# Design review: an antibody Fv against ribosomal protein bS16

The starting design is an antibody Fv that sits, mainly through its heavy chain, on the C-terminal region of small ribosomal subunit protein bS16 from the Microgenomates group.

Target: MSVRIRLKRVGKKDRATYRIIAIDKREKRDGKALDTIGFYDPTLNPNKVQFDQKKLDRWVSHGAIISDSVRQIIKA

Starting design: VH: EVQLQQSGPELVKPGASVKISCKASGYIFTLYNMNWVKQSHGKNLEWIGLIDPEDGETRYNQKFKGKATLTVDKSSRTAYMELLSLTSEDSAVYYCARKLAGQRALAVWGAGTTVTVSS VL: DIQMTQTTSSLSASLGDRVTISCRASQDISNYLHWYQQKPDGTVNLLIFYANTLQSGVPSRFSGSGSGTDYSLTISNLEQEDIATYFCQQSYNEPFTFGGGTKLEIK

Folding the sequences together gives this model.
Amino acid sequence: MSVRIRLKRVGKKDRATYRIIAIDKREKRDGKALDTIGFYDPTLNPNKVQFDQKKLDRWVSHGAIISDSVRQIIKA
Amino acid sequence: EVQLQQSGPELVKPGASVKISCKASGYIFTLYNMNWVKQSHGKNLEWIGLIDPEDGETRYNQKFKGKATLTVDKSSRTAYMELLSLTSEDSAVYYCARKLAGQRALAVWGAGTTVTVSS
Amino acid sequence: DIQMTQTTSSLSASLGDRVTISCRASQDISNYLHWYQQKPDGTVNLLIFYANTLQSGVPSRFSGSGSGTDYSLTISNLEQEDIATYFCQQSYNEPFTFGGGTKLEIK
Repeated sequence: MSVRIRLKRVGKKDRATYRIIAIDKREKRDGKALDTIGFYDPTLNPNKVQFDQKKLDRWVSHGAIISDSVRQIIKA
Repeated sequence: EVQLQQSGPELVKPGASVKISCKASGYIFTLYNMNWVKQSHGKNLEWIGLIDPEDGETRYNQKFKGKATLTVDKSSRTAYMELLSLTSEDSAVYYCARKLAGQRALAVWGAGTTVTVSS
Repeated sequence: DIQMTQTTSSLSASLGDRVTISCRASQDISNYLHWYQQKPDGTVNLLIFYANTLQSGVPSRFSGSGSGTDYSLTISNLEQEDIATYFCQQSYNEPFTFGGGTKLEIK
């Protein structure tokens, strides 16, 4: 199983917010997530970023590949 | 358990250089930037800069450009800071520290490395 | 550079007291304000981040408040282990800057 950590757009029209999810590589963009790792709201200042730090580290230690957009958020 | 293990104290002469290390364990080294902080005389804290261990990209406090050079060795999960052309003003305790994902606060600190520049 | 000012450099209090440590920024830092505790042995711990969020594992007697340019750290029911120097830090803009520290002592 190849797992990706990426953003899944949620929230209201005209106010994009995101879940940070672990998902099977083979799943469609809107497919079922294996896990929810966090939340990202870029419309706030400070940007609201919540990671379950233990989940993030666990998925990555088991080989999950982080998308560029999530990597930027981790390091911001 | 996340740990940052720093190298031991350094006694050096003016004009010399020193390279101190910060070995990371308990987390994915390339996922988090490594920050460095200087503490002068047990009081003033100054952010020196950070390095992204993934690609080696650095950002420096302008005050420390030309004084400090930050590098990493991915294979040993170790960050390094080299201080050049040492003077008594460089005598300080130097810390490595990292943040949690998506948070800017420095959540994990090393124990510090004392650098003493003596004539 | 954003200047961070802790006007009280040293503070004496008794066990069980409530103490408040102030930190002022030279400009609005939008709650990008963190509090650190440095023990006498040099150990540095994060206490509060983003002005008022308690770091995991930190006792609930620590709390943070403030906004804009004015921030405070409050320690209730002071204990012997709270003997330390407390630093604020802004992470709004690089270079990230620290306050000068407030050393807390027990009478």

Numbering is sequential within each chain. Heavy Ile28, Leu31 and Ala101 cover a nonpolar surface that includes target Phe51, Leu56, Val60 and Ile74. Heavy Gly102 makes a backbone hydrogen bond with target Ile74, heavy Asp52 forms a salt bridge with target Lys75, and light Tyr32 rests against target Pro46.

All structures and binding changes here are computed, with no confirmation by measurement. Each design is built on and compared with the reference, the best design so far.

## 1. Heavy 31 and 32, light 32

Heavy Leu31 to Met, heavy Tyr32 to Thr and light Tyr32 to Gly give a predicted loss. Methionine extends to target Val60 and Ile66, but the heavy tyrosine's hydrogen bond to target Asp57 and the light tyrosine's contact with target Pro46 disappear, perhaps outweighing that reach.

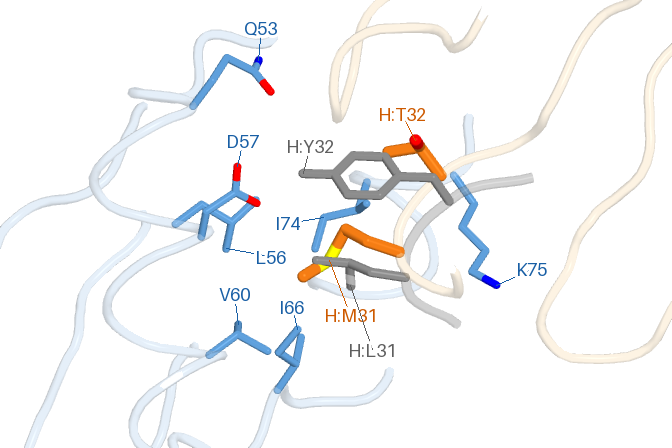
Heavy Leu31 to Met and Tyr32 to Thr, old side chains gray and new orange, with target Asp57, Val60 and Ile66 in blue. These views use one predicted model apiece and draw its polar contacts as dashes; the text goes by what most predictions agree on, which may be fewer bonds.

## 2. Heavy 31 and 32

A large predicted loss follows heavy Leu31 to Tyr and Tyr32 to His. The complex cannot be modelled reliably, so contacts offer no explanation.

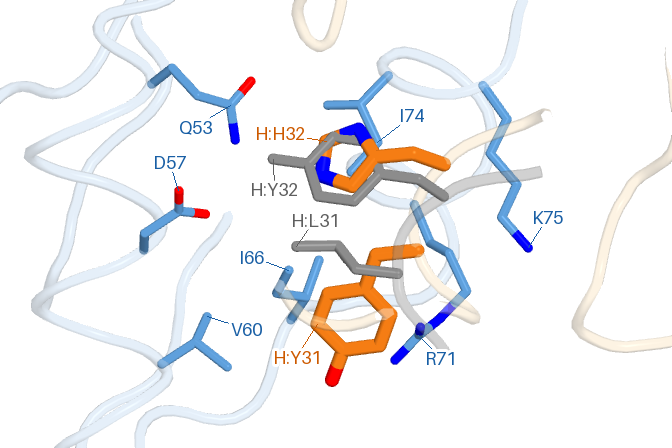
Heavy Leu31 to Tyr and Tyr32 to His near target Asp57 and Ile74.

## 3. Heavy 54 and 103, light 52

Heavy Glu54 to Asp, heavy Gln103 to His and light Asn52 to Asp produce a predicted loss. Histidine hydrogen-bonds to the backbone of target Val49, but heavy CDR1 gives up contacts with target Leu56, Asp57 and Ser61, apparently a poor trade.

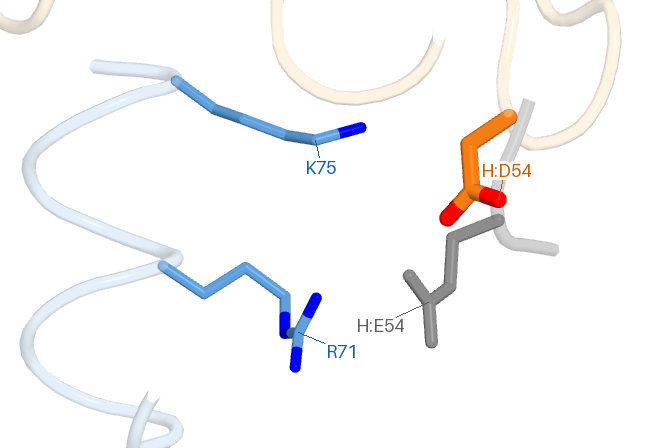
Heavy Glu54 to Asp beside target Arg71 and Lys75.

## 4. Heavy 99, light 94 and 96

Heavy Lys99 to Leu, with light Glu94 to Leu and Phe96 to Trp, brings a predicted gain and becomes the reference. The lysine's hydrogen bond to the target Ile74 backbone goes, along with some packing by heavy Leu31 and Asp52. New hydrogen bonds join heavy Gln103 to the target Val49 backbone and light Tyr32 to target Asn45. Removing a positive charge beside target Lys75 may help, though the light mutations could contribute without steady target contact.

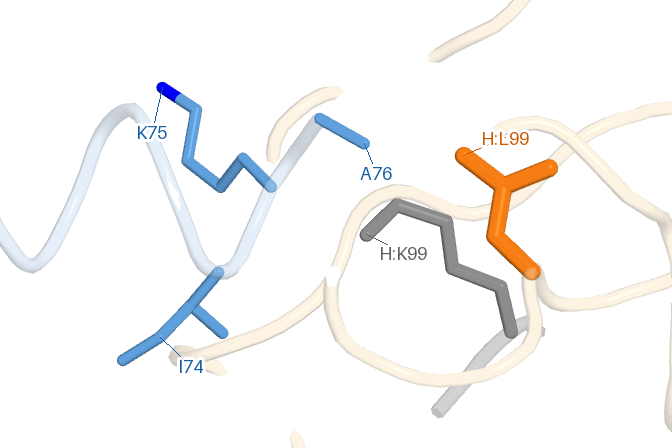
Heavy Lys99 to Leu beside target Ile74, Lys75 and Ala76.

## 5. Heavy 33, light 92

Pairing heavy Asn33 to Tyr with light Tyr92 to Glu gives a large predicted loss. The new tyrosine lies against target Lys75, which asparagine only grazed, while light Tyr32 loses its bond to target Asn45. These contacts hardly explain so large a drop.

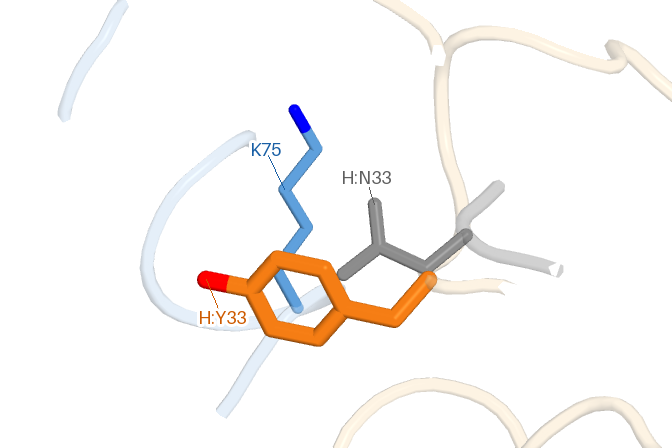
Heavy Asn33 to Tyr beside target Lys75.

## 6. Heavy 33, 55 and 106

Heavy Asn33 to Tyr, Asp55 to Asn and Leu106 to Phe amount to a predicted loss. Tyrosine again meets target Lys75, and the other mutated residues make no stable target contact. The interface adds contacts, leaving the loss unexplained.

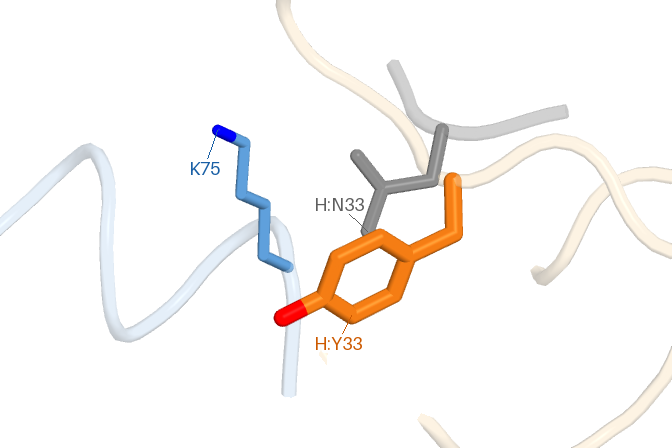
Heavy Asn33 to Tyr with target Lys75.

## 7. Heavy 28 and 102

With heavy Ile28 to Arg and Gly102 to Phe, the predicted loss is large. No dependable pose emerges. Glycine's backbone bond to target Ile74 may leave no room for a ring, and arginine may suit target Val60 less well than isoleucine does.

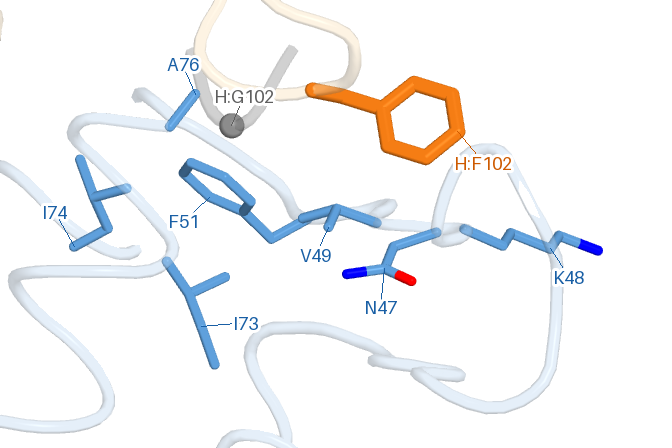
Heavy Gly102 to Phe, overlaid on the reference pose, near target Phe51 and Ile74.

## 8. Heavy 31 and 101

Heavy Leu31 to Tyr and Ala101 to Ser lead to a large predicted loss. The original residues touch target Ile66 and Phe51, respectively. Hydroxyl groups may suit these nonpolar partners poorly, but the new placement is uncertain.

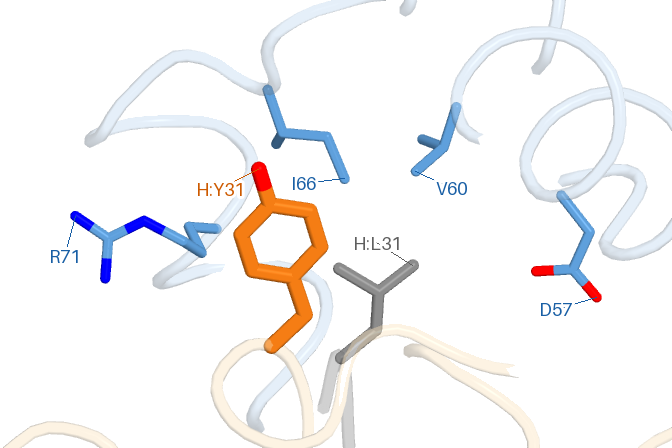
Heavy Leu31 to Tyr near target Val60, Ile66 and Arg71.

## 9. Heavy 32, 52 and 102

A large loss is predicted for heavy Tyr32 to Arg, Asp52 to Leu and Gly102 to Tyr. The pose is unresolved, but leucine cannot keep the salt bridge to target Lys75, and replacing glycine could crowd target Ile74.

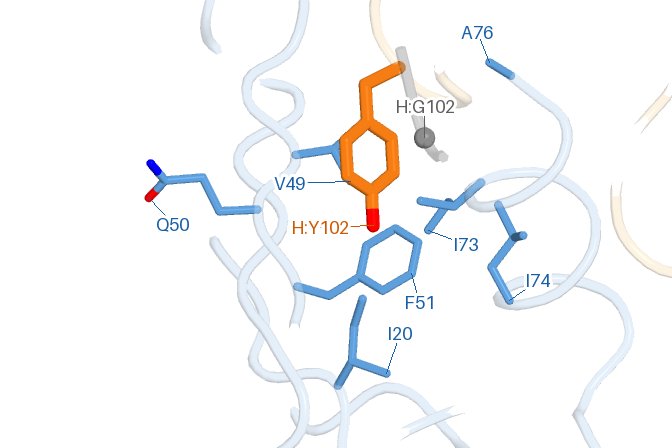
Heavy Gly102 to Tyr, overlaid on the reference pose, near target Phe51 and Ile74.

## 10. Heavy 101 and 103, light 96

Heavy Ala101 to Ser, heavy Gln103 to Lys and light Trp96 to Met yield a large predicted loss. Serine keeps the contact with target Phe51 and lysine the bond to the target Val49 backbone, while light Tyr32 loses its bond to target Asn45. Burying serine's hydroxyl may be costly, but its effect is not isolated.

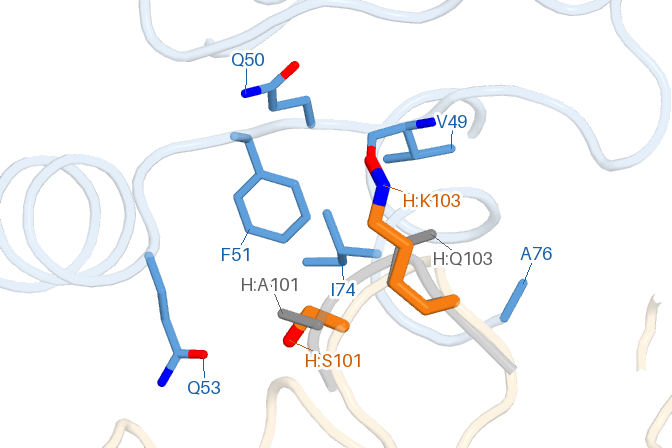
Heavy Ala101 to Ser and Gln103 to Lys near target Val49 and Phe51.

## 11. Heavy 54, 101 and 102

Mutating heavy Glu54 to Trp, Ala101 to Phe and Gly102 to Val gives a large predicted loss. No trustworthy complex results. The enlarged heavy CDR3 tip plausibly no longer fits against target Phe51 and Ile74.

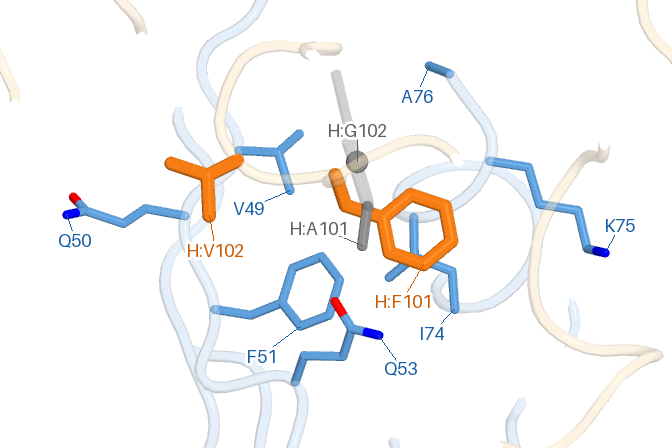
Heavy Ala101 to Phe and Gly102 to Val near target Phe51 and Ile74.

## 12. Light 30, 31 and 32

Light Ser30 to Phe, Asn31 to Arg and Tyr32 to Asp incur a large predicted loss. Light positions 31 and 32 release target Pro46, and the bond to target Asn45 goes. Phenylalanine only brushes that proline, probably too little to compensate.

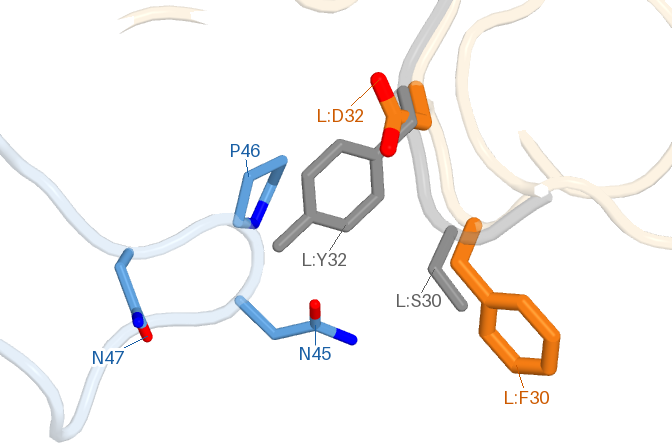
Light Tyr32 to Asp and Ser30 to Phe beside target Asn45 and Pro46.

## 13. Heavy 32 and 99

For heavy Tyr32 to Gly and Leu99 to Pro, the prediction is a large loss. Glycine gives up the ring's contact with target Ile74, and hydrogen bonds to target Val49 and Asn45 vanish elsewhere. Proline may also distort heavy CDR3.

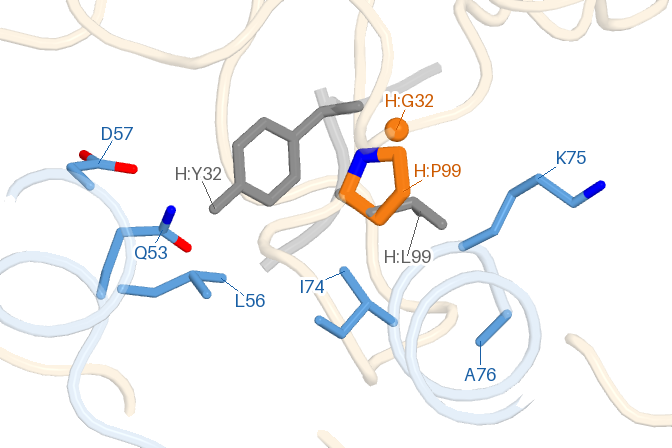
Heavy Tyr32 to Gly and Leu99 to Pro near target Ile74 and Lys75.

## 14. Heavy 32 and 52

Heavy Tyr32 to Leu and Asp52 to Asn show a predicted loss. Leucine preserves contact with target Ile74, whereas neutral asparagine touches target Lys75 without a salt bridge. The missing charge pair is a likely contributor.

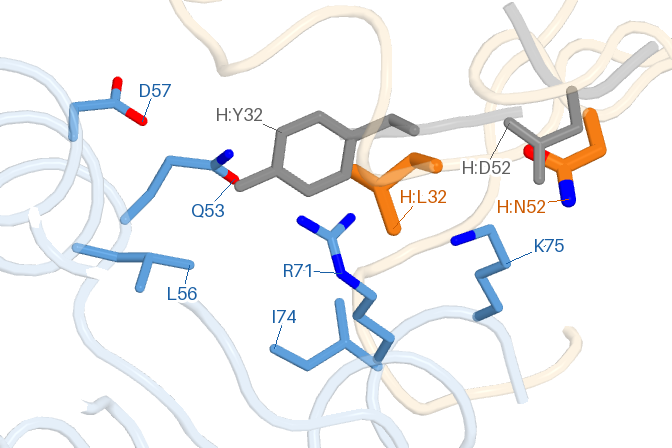
Heavy Tyr32 to Leu and Asp52 to Asn near target Ile74 and Lys75.

## 15. Heavy 31 and 98

Combining heavy Leu31 to Tyr with Arg98 to Ile brings a large predicted loss. Isoleucine cannot reproduce arginine's hydrogen bond to target Gln53, although the modelled complex is too uncertain to establish a cause.

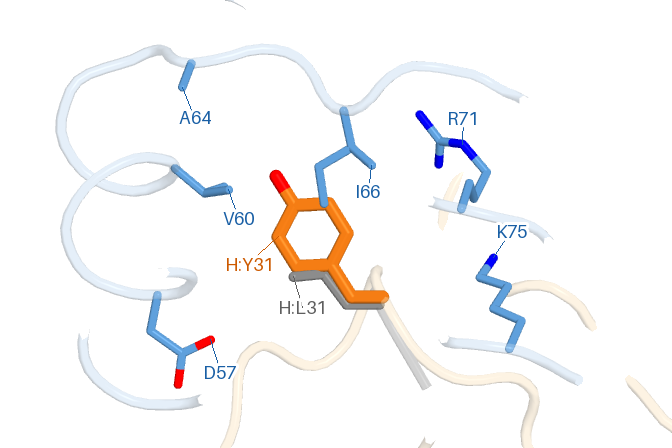
Heavy Leu31 to Tyr near target Ile66 and Arg71.

## 16. Heavy 28 and 31

Heavy Ile28 to Thr and Leu31 to Tyr result in a large predicted loss. Isoleucine's packing against target Asp57 and Val60 dwindles to a glancing contact with Val60. Tyrosine reaches target Ile66 and Arg71, yet its recurrence in large losses suggests it fits poorly here.

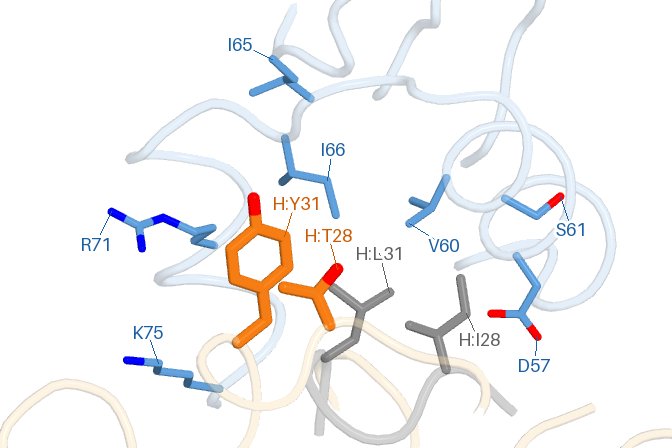
Heavy Leu31 to Tyr and Ile28 to Thr near target Val60, Ile66 and Arg71.

## 17. Heavy 33, light 32

Heavy Asn33 to Tyr and light Tyr32 to Lys give a predicted gain, making this design the reference. The new tyrosine lies against target Lys75, heavy Thr30's backbone bonds to that residue, and heavy Ile28 and Leu31 reach target Leu56 and Arg71, respectively. Light position 32 releases target Asn45 and Pro46, and heavy Gln103 loses its bond to target Val49. Closer seating of heavy CDR1 may outweigh this. Since designs 5 and 6 carry the same tyrosine, any benefit seems to depend on context.

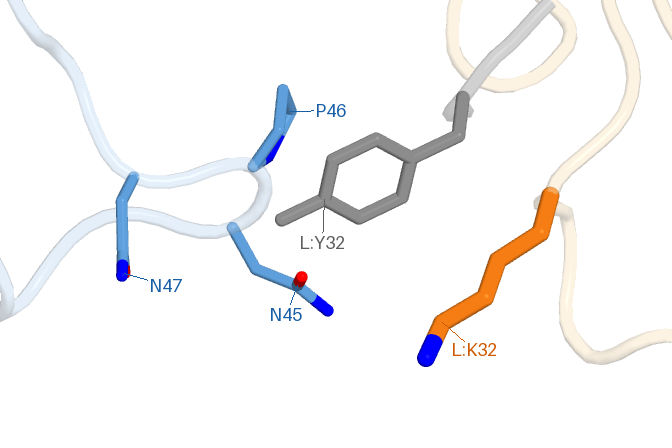
Light Tyr32 to Lys beside target Asn45, Pro46 and Asn47.

## 18. Heavy 31, 33 and 101

A large predicted loss accompanies heavy Leu31 to Glu, Tyr33 to Glu and Ala101 to Phe. The Fv cannot be placed reliably. A charge beside target Ile66 and Ile74, lost ring packing against target Lys75 and crowding at target Phe51 could each contribute.

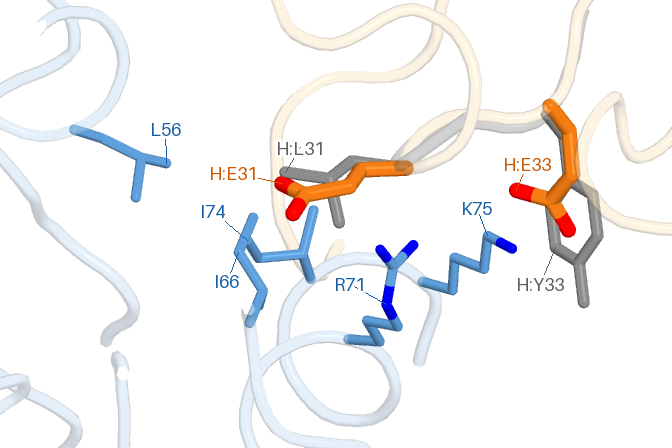
Heavy Leu31 to Glu and Tyr33 to Glu, overlaid on the reference pose, near target Ile66, Ile74 and Lys75.

## The best design and what the target favors

Design 17 is the best overall, a large predicted gain over the start. It carries heavy Asn33 to Tyr and Lys99 to Leu, plus light Tyr32 to Lys, Glu94 to Leu and Phe96 to Trp.

Final design: VH: EVQLQQSGPELVKPGASVKISCKASGYIFTLYYMNWVKQSHGKNLEWIGLIDPEDGETRYNQKFKGKATLTVDKSSRTAYMELLSLTSEDSAVYYCARLLAGQRALAVWGAGTTVTVSS VL: DIQMTQTTSSLSASLGDRVTISCRASQDISNKLHWYQQKPDGTVNLLIFYANTLQSGVPSRFSGSGSGTDYSLTISNLEQEDIATYFCQQSYNLPWTFGGGTKLEIK

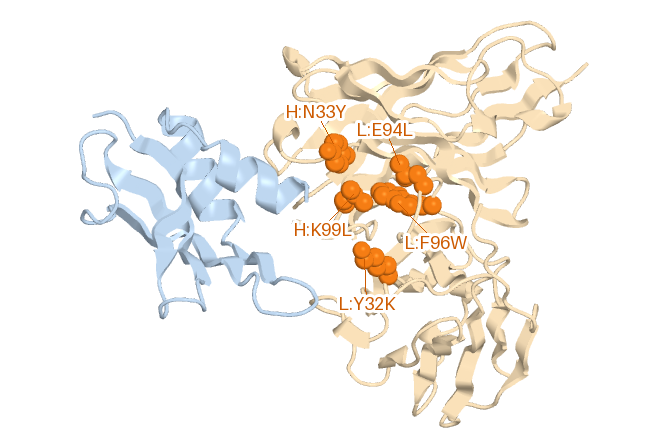
The final complex, with the target pale blue, the binder pale orange and side chains that differ from the start as orange spheres.

Every design combines mutations, so preferences at single positions are inferences. The predictions favor aliphatic side chains at heavy 28 and 31, covering target Leu56, Val60, Ile66 and Ile74, with heavy Tyr32 alongside. Around target Arg71 and Lys75, they favor salt bridges from acidic heavy Asp52 and Glu54, an uncharged leucine at heavy 99 and, in a suitable context, tyrosine at heavy 33.

They also favor a small heavy CDR3 tip, with Ala101 against target Phe51 and Gly102 bonded to the target Ile74 backbone. Light-chain contacts appear more adaptable, as light Tyr50 covers target Asn45 and Pro46 in the final model.

The predictions argue against enlarging heavy 101 or 102, placing tyrosine or glutamate at heavy 31, making heavy 28 polar, replacing heavy Tyr32 or removing the charge at heavy 52.